Researcher: The target is a DUF6984 domain-containing protein from Mesorhizobium, with this sequence: MAIVLPLETEVLNELRLELLKFLSDHSGLSVPAAVSFTKMDDGDMGSFEAVAVGHSLTTKARLISDFAYTDVDGMGVLVSAFSDGHVISAVDFWRYDFGPILSFPEAKDLEAR

The starting minibinder is: DSIGKEIKANLKNLSNFDGNKKVTIKLLEEDDDKVVVEYDGKTYTFKVESTRPVLALVNGEEWSVDSLELANLYKVSAEIDGEIYYLNFVIQ

Backbone model:
């Protein structure tokens, strides 16, 4: 069951890390030992960048996977991973009505697309 | 059905992925493997990566759980001036 928002930033970053681990494992990629998260300006749909400490973001990230979950109000949300081939550097959320997400997914809430 | 209509779409640019992606496009053509859209006065051709049935908004009304209907989610891509763009939208 997805976790209802809003959450404190520290709690949200823990969930982002768990999501990053899930997406990375699915794609055979490692998760850096230290990573920072930056919220994207997407109307609170939940998208974020993941930047490994001591590394630069690459401009050549590509879409490597899509997952979906159902938000608490029944609206679908597409969760997409972007990678440079070594790490996932961005995770995009697209709620199909373009509204803010109401809940953040755990791995068990996600289905591959 | 949606040809010639303006629709909301989610646009992503891999070179500057900042998450700000609500755009309005006009769907000009839809084939099995491509869509042609008009955006900001220009025409673009995108390759269809996938289509999937989803529940989505009806007739451009504000969302509610009672307004969801079966629609098709399109995931499409194009390379434009050396950059890769992804565009997602739903249509009936």
């Amino acid at each position: 069951m997805a976790i209802v928002l809003p959450l404190e930033t520290e709690v949200l970053n823990e969930l982002r890390l768990e999501l990053l681990k899930f997406l990375s494992d699915h794609s055979g990629l490692s998760v850096p030992a230290a990573v920072s998260f930056t919220k994207m300006d997407d109307g609170d749909m939940g998208s974020f960048e993941a930047v490994a400490v001591g590394h630069s973001l690459t401009t050549k990230a590509r879409l490597i996977s899509d997952f979906a979950y159902t938000d608490v109000d029944g609206m679908g949300v597409l969760v997409s991973a972007f990678s440079d081939g070594h790490v996932i550097s961005a995770v995009d959320f697209w709620r199909y009505d373009f509204g803010p997400i109401l809940s953040f997914p755990e791995a068990k809430d996600l289905e591959a697309r | 059905d949606s040809i010639g209509k303006e629709i909301k779409a989610n646009l992503k640019n891999l070179s500057n992925f900042d998450g700000n992606k609500k755009v309005t496009i006009k769907l000009l053509e839809e084939d099995d493997d491509k869509v042609v859209v008009e955006y900001d006065g220009k025409t673009y051709t995108f390759k269809v990566e996938s289509t999937r049935p989803v529940l989505a908004l009806v007739n451009g009304e504000e969302w509610s759980v009672d307004s969801l209907e079966l629609a098709n989610l399109y995931k499409v891509s194009a390379e434009i001036d050396g950059e890769i763009y992804y565009l997602n939208f739903v249509i009936q």

Modeller: All structures and binding changes here are computed rather than measured, and reflect how a prediction rates each variant's interface.

Researcher: The first design makes the replacement L57→N in the binder's fourth strand, where leucine rests against target D97. What does that do to the strength of the complex?

Modeller: Nothing notable is predicted, so the start remains the running best. The asparagine only grazes target M75, which suggests that leucine's contact with D97 contributes little.

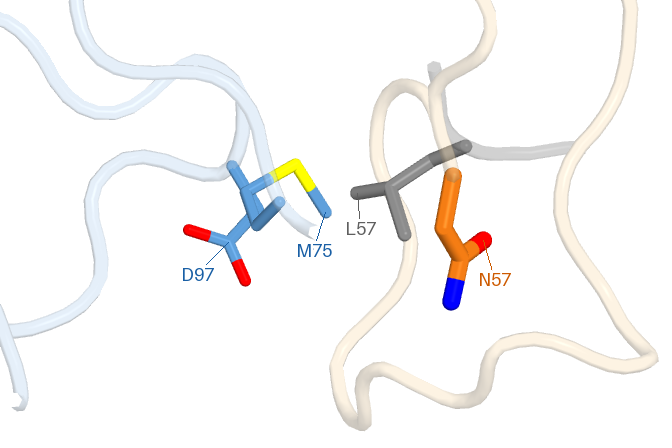
Binder L57→N beside target M75 and D97, with the old side chain gray, the new one orange and target residues blue. Dashes in these pictures mark polar contacts in a single prediction; the text follows the consensus of the predictions, so the two can differ.

Researcher: Binder A9, in the first strand, just brushes target F98. Would A9→Y compromise the binder's hold?

Modeller: Yes, the predicted hold weakens, and alanine stays. The variant has no reliable placement on the target. A large ring may not fit here, though there are no contacts to confirm that.

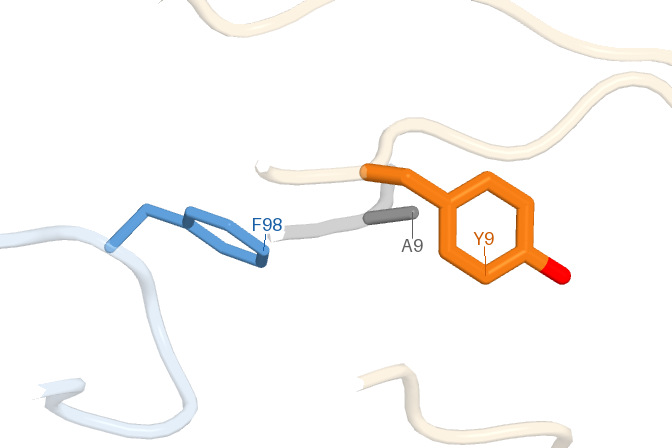
Binder A9→Y near target F98, laid onto the earlier design's pose.

Researcher: Next door, binder N10 lies against target W94 and F98. Would N10→L count as affinity maturation?

Modeller: No, it erodes predicted affinity and is dropped. The binding arrangement becomes uncertain. Leucine might seem a natural partner for aromatic rings, but asparagine's shape or polar amide may matter more than added hydrophobicity.

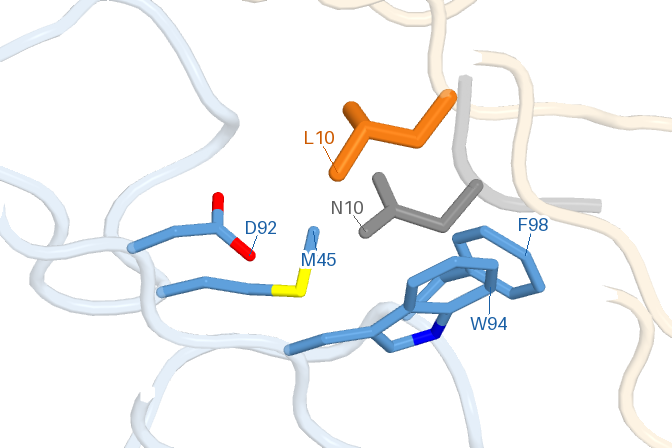
Binder N10→L with target M45, D92, W94 and F98.

Researcher: Binder N88, in the sixth strand, also touches target W94. Suppose N88→V is present. Is this a poorer binder?

Modeller: Yes, it is predicted to be poorer, so N88 stays. No dependable pose emerges. Valine removes a hydrogen-bonding group and branches close to the backbone, and either could be responsible.

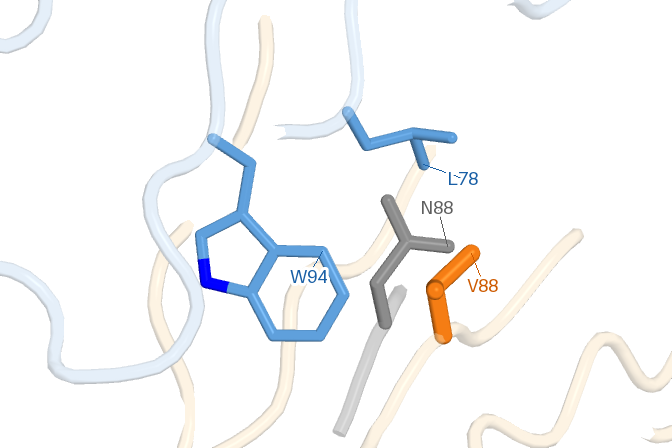
Binder N88→V with target L78 and W94.

Researcher: The next design pairs N10→V with L73→Y. Binder N10 meets target W94 and F98, while binder L73, in the fifth strand, meets target W94 and Y96. What happens to the strength of the complex?

Modeller: The modelled complex weakens, and neither replacement is kept. Its geometry is too uncertain to read, and the cost cannot be divided between the lost amide and the added ring.

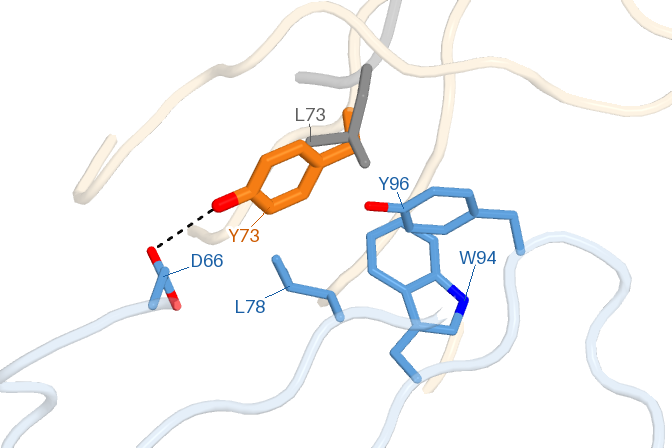
Binder L73→Y with target D66, L78, W94 and Y96.

Researcher: Would L73→Q alone, changing that same leucine beside target W94 and Y96, loosen the hold?

Modeller: Yes, a looser hold is expected, and leucine stays. The binder again has no trustworthy placement. Plausibly, a polar amide covers these aromatic rings less well than a hydrocarbon side chain does.

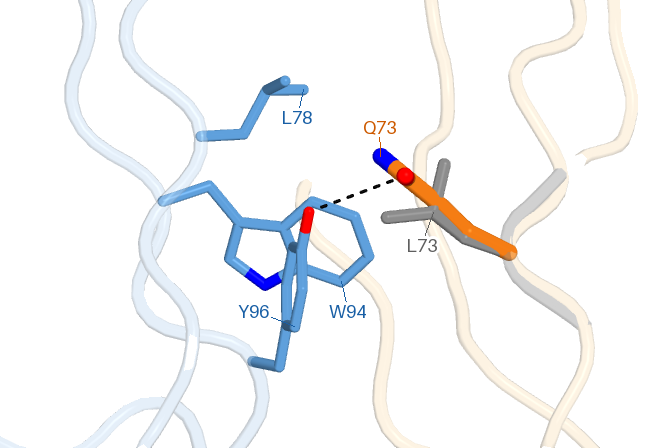
Binder L73→Q with target L78, W94 and Y96.

Researcher: Now take D18→F with L57→P. Binder D18 sits in a loop, skimming target M40 and D41, and binder L57 leans on target D97. Does the pair mature affinity?

Modeller: Yes, predicted affinity rises, and this design becomes the running best. Binder F18 makes no consistent target contact, while P57 fits against target M75 as well as D97. Proline's compact, rigid ring may suit that spot, but the replacements come together, so neither can take the credit.

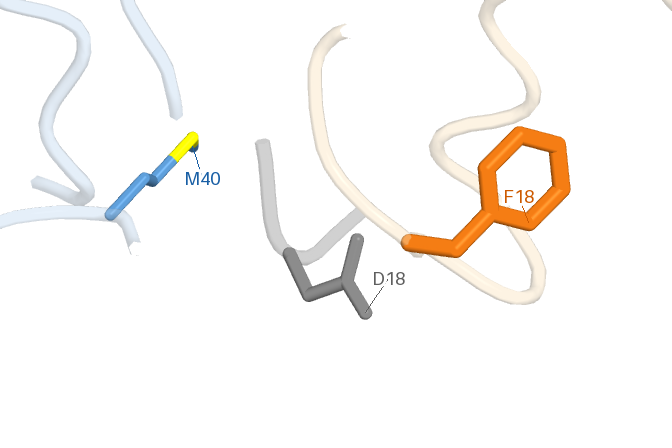
Binder D18→F with target M40.

Researcher: Suppose that design also carries F89→V, where the binder's sixth-strand phenylalanine scarcely reaches target W94. Does it become a poorer binder?

Modeller: Yes, a far poorer one in the prediction, so F89 stays. No reliable complex is found. So faint a contact hardly explains the loss; the ring may instead support the binder's own fold.

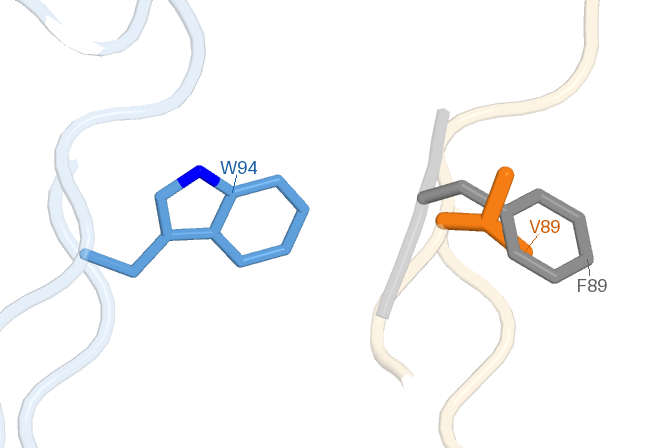
Binder F89→V with target W94.

Researcher: Returning to binder N88, against target W94, what does N88→Y do to the strength of the complex?

Modeller: Computed strength is about the same, and the running best keeps asparagine. Tyrosine contacts target L78 and W94 and hydrogen-bonds to target D66. There seems to be room for a larger side chain with a polar tip, though extra contacts need not bring a gain.

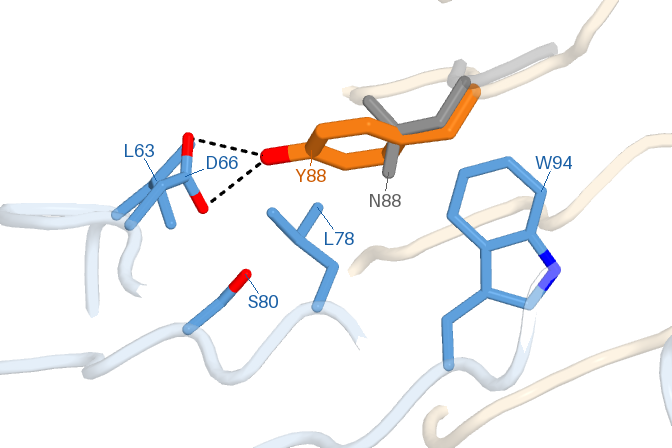
Binder N88→Y with target D66, L78, W94 and their neighbours.

Researcher: In the same strand, binder E83 forms a salt bridge with target K60, and binder Y86 rests on target L63. Would E83→G with Y86→K compromise the hold?

Modeller: Yes, severely, according to the prediction, and both are discarded. There is no credible pose to inspect. Glycine removes the bridging charge and may loosen the strand, while lysine replaces an aromatic surface with a positive charge. Either or both could be costly.

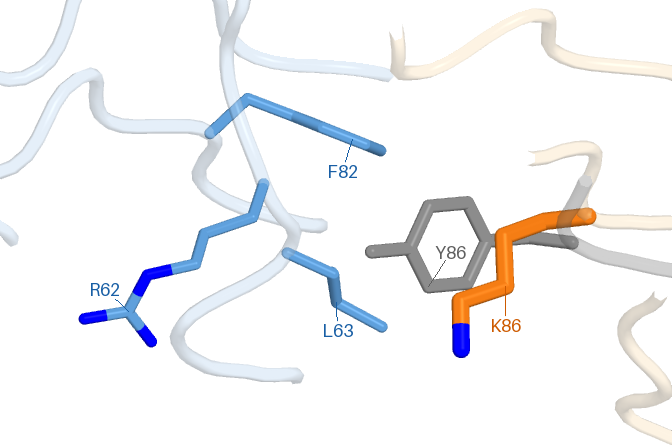
Binder Y86→K with target R62, L63 and F82.

Researcher: Binder K22, in the second strand, lies along target F98. Is K22→D an affinity-maturing change?

Modeller: No, modelled affinity falls, so lysine stays. Aspartate still touches F98, but a long, positive side chain probably suits an aromatic ring better than a short, negative one. Although some contacts form elsewhere, binder N20 loses its hydrogen bond to the backbone of target F93, and binder W63 leaves target D97.

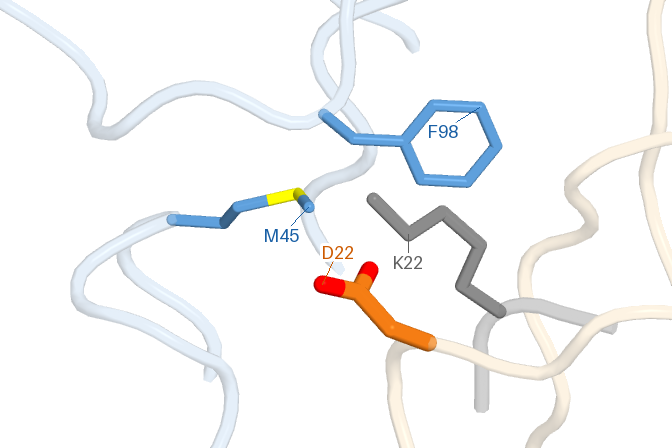
Binder K22→D with target M45 and F98.

Researcher: Binder K12, in the first strand, touches target F82 and forms a salt bridge with target D92. Suppose K12→F comes with Y86→E, replacing the tyrosine on target L63. Is the binder poorer?

Modeller: Yes, it is expected to be, and neither is carried forward. Binder F12 contacts target S80, F82 and D92 but cannot form the salt bridge, and binder E86 puts a negative charge near target D66. Both look electrostatically unfavorable, though their separate costs are unknown. The bond from binder N20 to target F93 disappears here too.

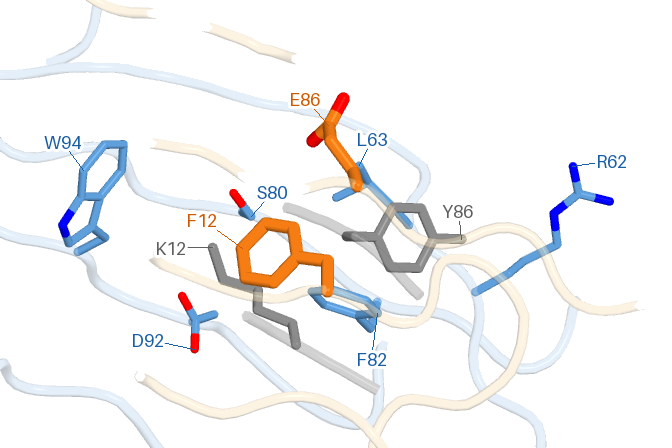
Binder K12→F and Y86→E with target L63, S80, F82, D92 and their neighbours.

Researcher: Binder V90, in the sixth strand, sits against target W94. How does V90→F affect the strength of the complex?

Modeller: It greatly strengthens the predicted complex and joins the running best. Phenylalanine keeps the W94 contact and extends to target Y96. Binder P57 now reaches Y96 too, although binder K8 loses touch with target F98. The larger ring probably fills space along this aromatic patch that valine leaves open.

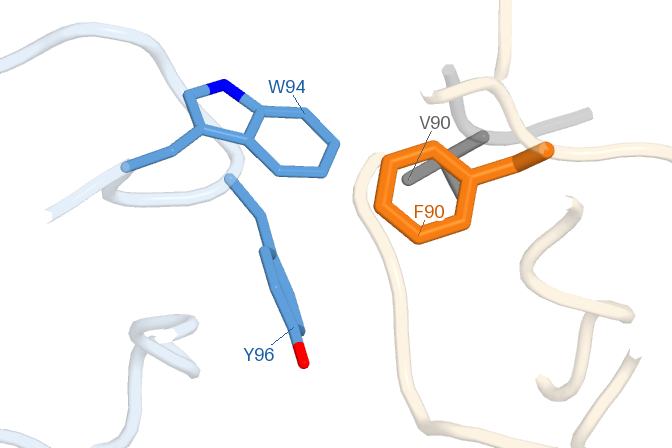
Binder V90→F with target W94 and Y96.

Researcher: On that background, consider V65→I with L73→A. Binder V65, in a loop, touches target D73, and binder L73 touches target W94. Is the hold likely to suffer?

Modeller: Yes, the computed hold weakens, so both are dropped. The binder shifts, with I65 against target G74 and A73 still on W94. New contacts appear, but binder N10 leaves target W94 and binder K12 loses a hydrogen bond to target S80. Alanine may be too small to keep the sheet seated, though isoleucine could also drive the shift.

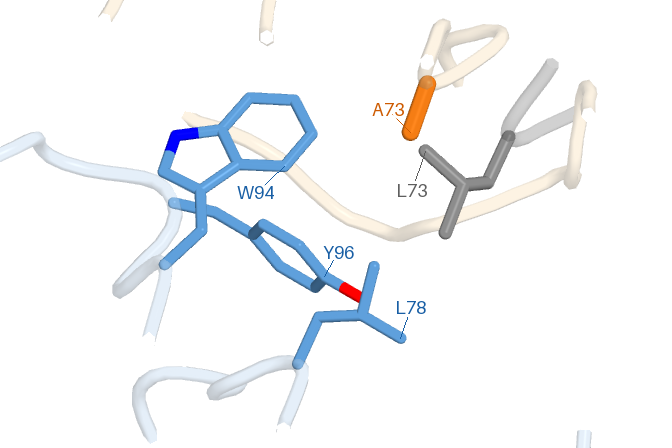
Binder L73→A with target L78, W94 and Y96.

Researcher: Binder A9 still makes only glancing contact with target F98. Would A9→W mature affinity?

Modeller: No, predicted affinity drops sharply, and the running best is unchanged. As with tyrosine, no convincing pose results, which is consistent with little room at this position.

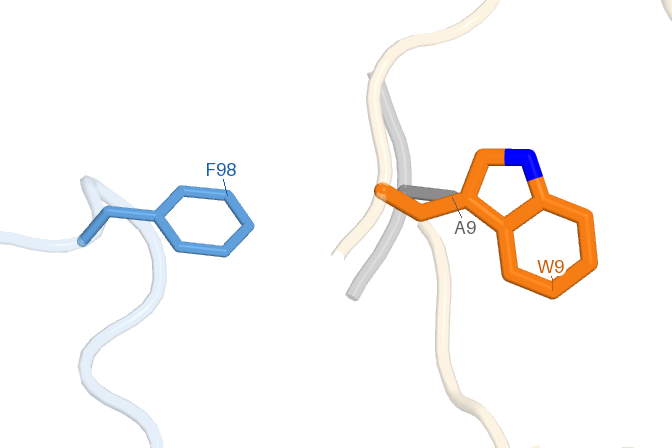
Binder A9→W near target F98, laid onto the earlier design's pose.

Researcher: Suppose N88→I replaces the binder asparagine beside target W94. Does that make a poorer binder?

Modeller: Yes, poorer as modelled, so asparagine stays. Isoleucine contacts target L78 and W94, while binder K12 loses its hydrogen bond to target S80. With valine also unfavorable and tyrosine tolerated, this position may want a polar group or dislike branching next to the backbone.

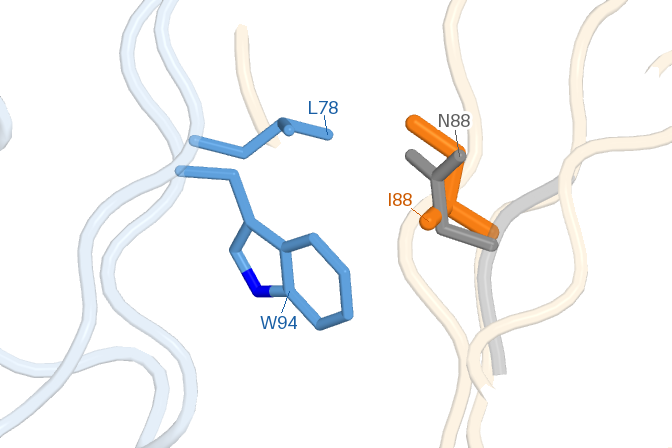
Binder N88→I with target L78 and W94.

Researcher: What does A9→I, at the binder alanine that skims target F98, do to the strength of the complex?

Modeller: It is predicted to weaken it greatly and is not kept. The binder's placement is again unresolved. Aliphatic bulk fares badly just as aromatic bulk does, so size is the likely problem, perhaps through crowding within the binder.

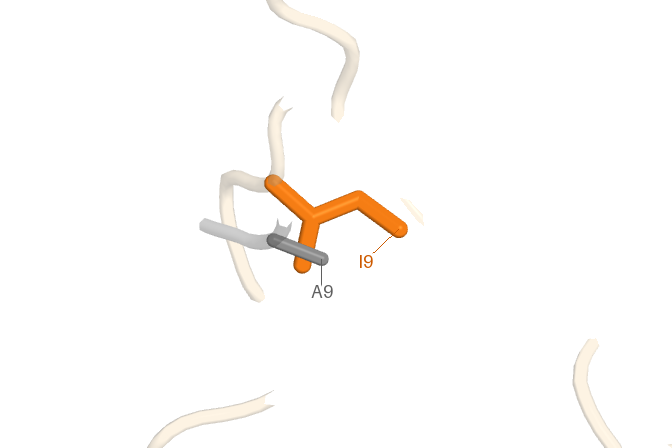
Binder A9→I, laid onto the earlier design's pose.

Researcher: Binder R52, in the fourth strand, lies against target R113, positive charge beside positive charge. Would R52→E compromise the hold?

Modeller: Unlikely; the predicted hold tightens, and this becomes the running best. Glutamate keeps the contact and forms a salt bridge with R113, so turning repulsion into attraction is the probable reason. Binder N20 also gains a hydrogen bond to target D42, while binder W63 and K75 reach target F98 and L78, respectively.

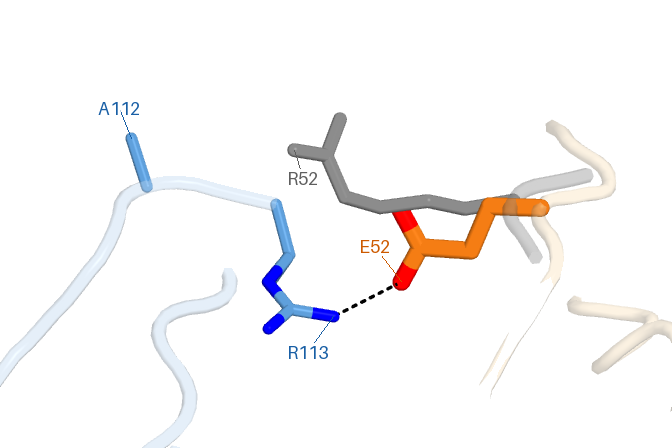
Binder R52→E with target A112 and R113.

Researcher: Binder P57 nestles among target M75, Y96 and D97. Would P57→Y be considered affinity-maturing?

Modeller: No, it erodes computed affinity, and proline stays. Tyrosine finds no lasting contact with the target. Binder V54 also loses target Y96, binder W63 loses target F98, and binder N20 loses its bond to target D42. The bulky ring probably cannot settle where proline fits.

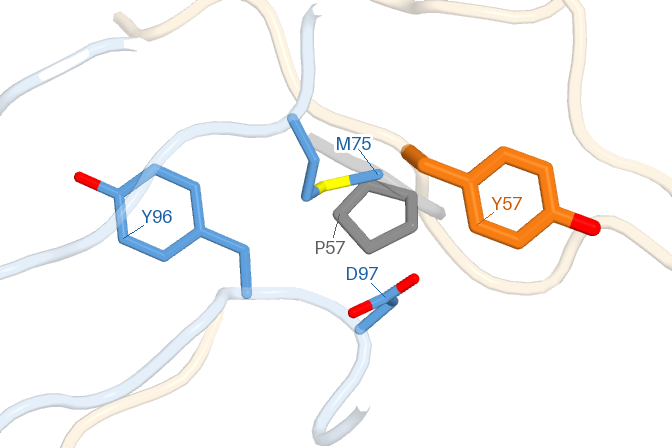
Binder P57→Y with target M75, Y96 and D97.

Researcher: Which design is best overall?

Modeller: The one carrying D18→F, R52→E, L57→P and V90→F. It is predicted to bind far better than the start, with a confidently modelled interface. Its sequence is: DSIGKEIKANLKNLSNFFGNKKVTIKLLEEDDDKVVVEYDGKTYTFKVESTEPVLAPVNGEEWSVDSLELANLYKVSAEIDGEIYYLNFFIQ

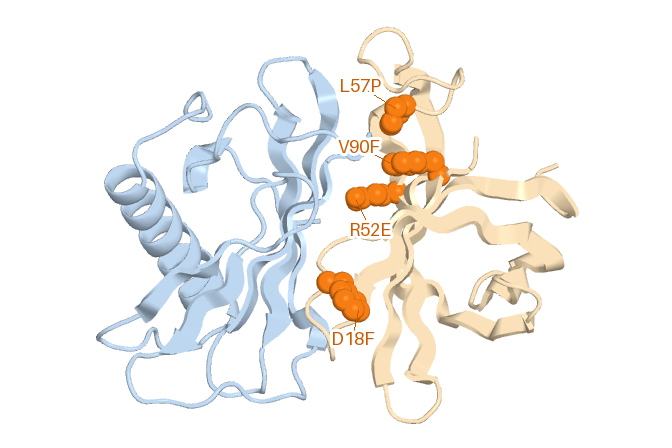
The whole final complex, with the target pale blue, the binder pale orange and side chains that differ from the start as orange spheres.

Researcher: What does this target want from a binder?

Modeller: The predictions favor close coverage of the target's aromatic W94, Y96 and F98. On the binder, that means an aromatic ring at 90, a medium-sized hydrophobic residue such as leucine at 73, asparagine at 10 and lysine at 22, supported by V54 and W63. Compact proline suits 57, although its advantage over leucine is seen only together with F18.

Around that patch, they favor complementary charges: binder E52 opposite target R113, binder K12 opposite target D92, and the untested binder K75 opposite target D66. Binder N20 supplies hydrogen bonds, and binder Y86 covers target L63 and F82, though the evidence for K12 and Y86 comes from paired replacements.

They argue against valine or isoleucine at binder position 88, an acid at 22, leucine at 10, glutamine at 73 and tyrosine at 57. They also favor keeping binder position 9 small and 89 aromatic, even though both hardly touch the target.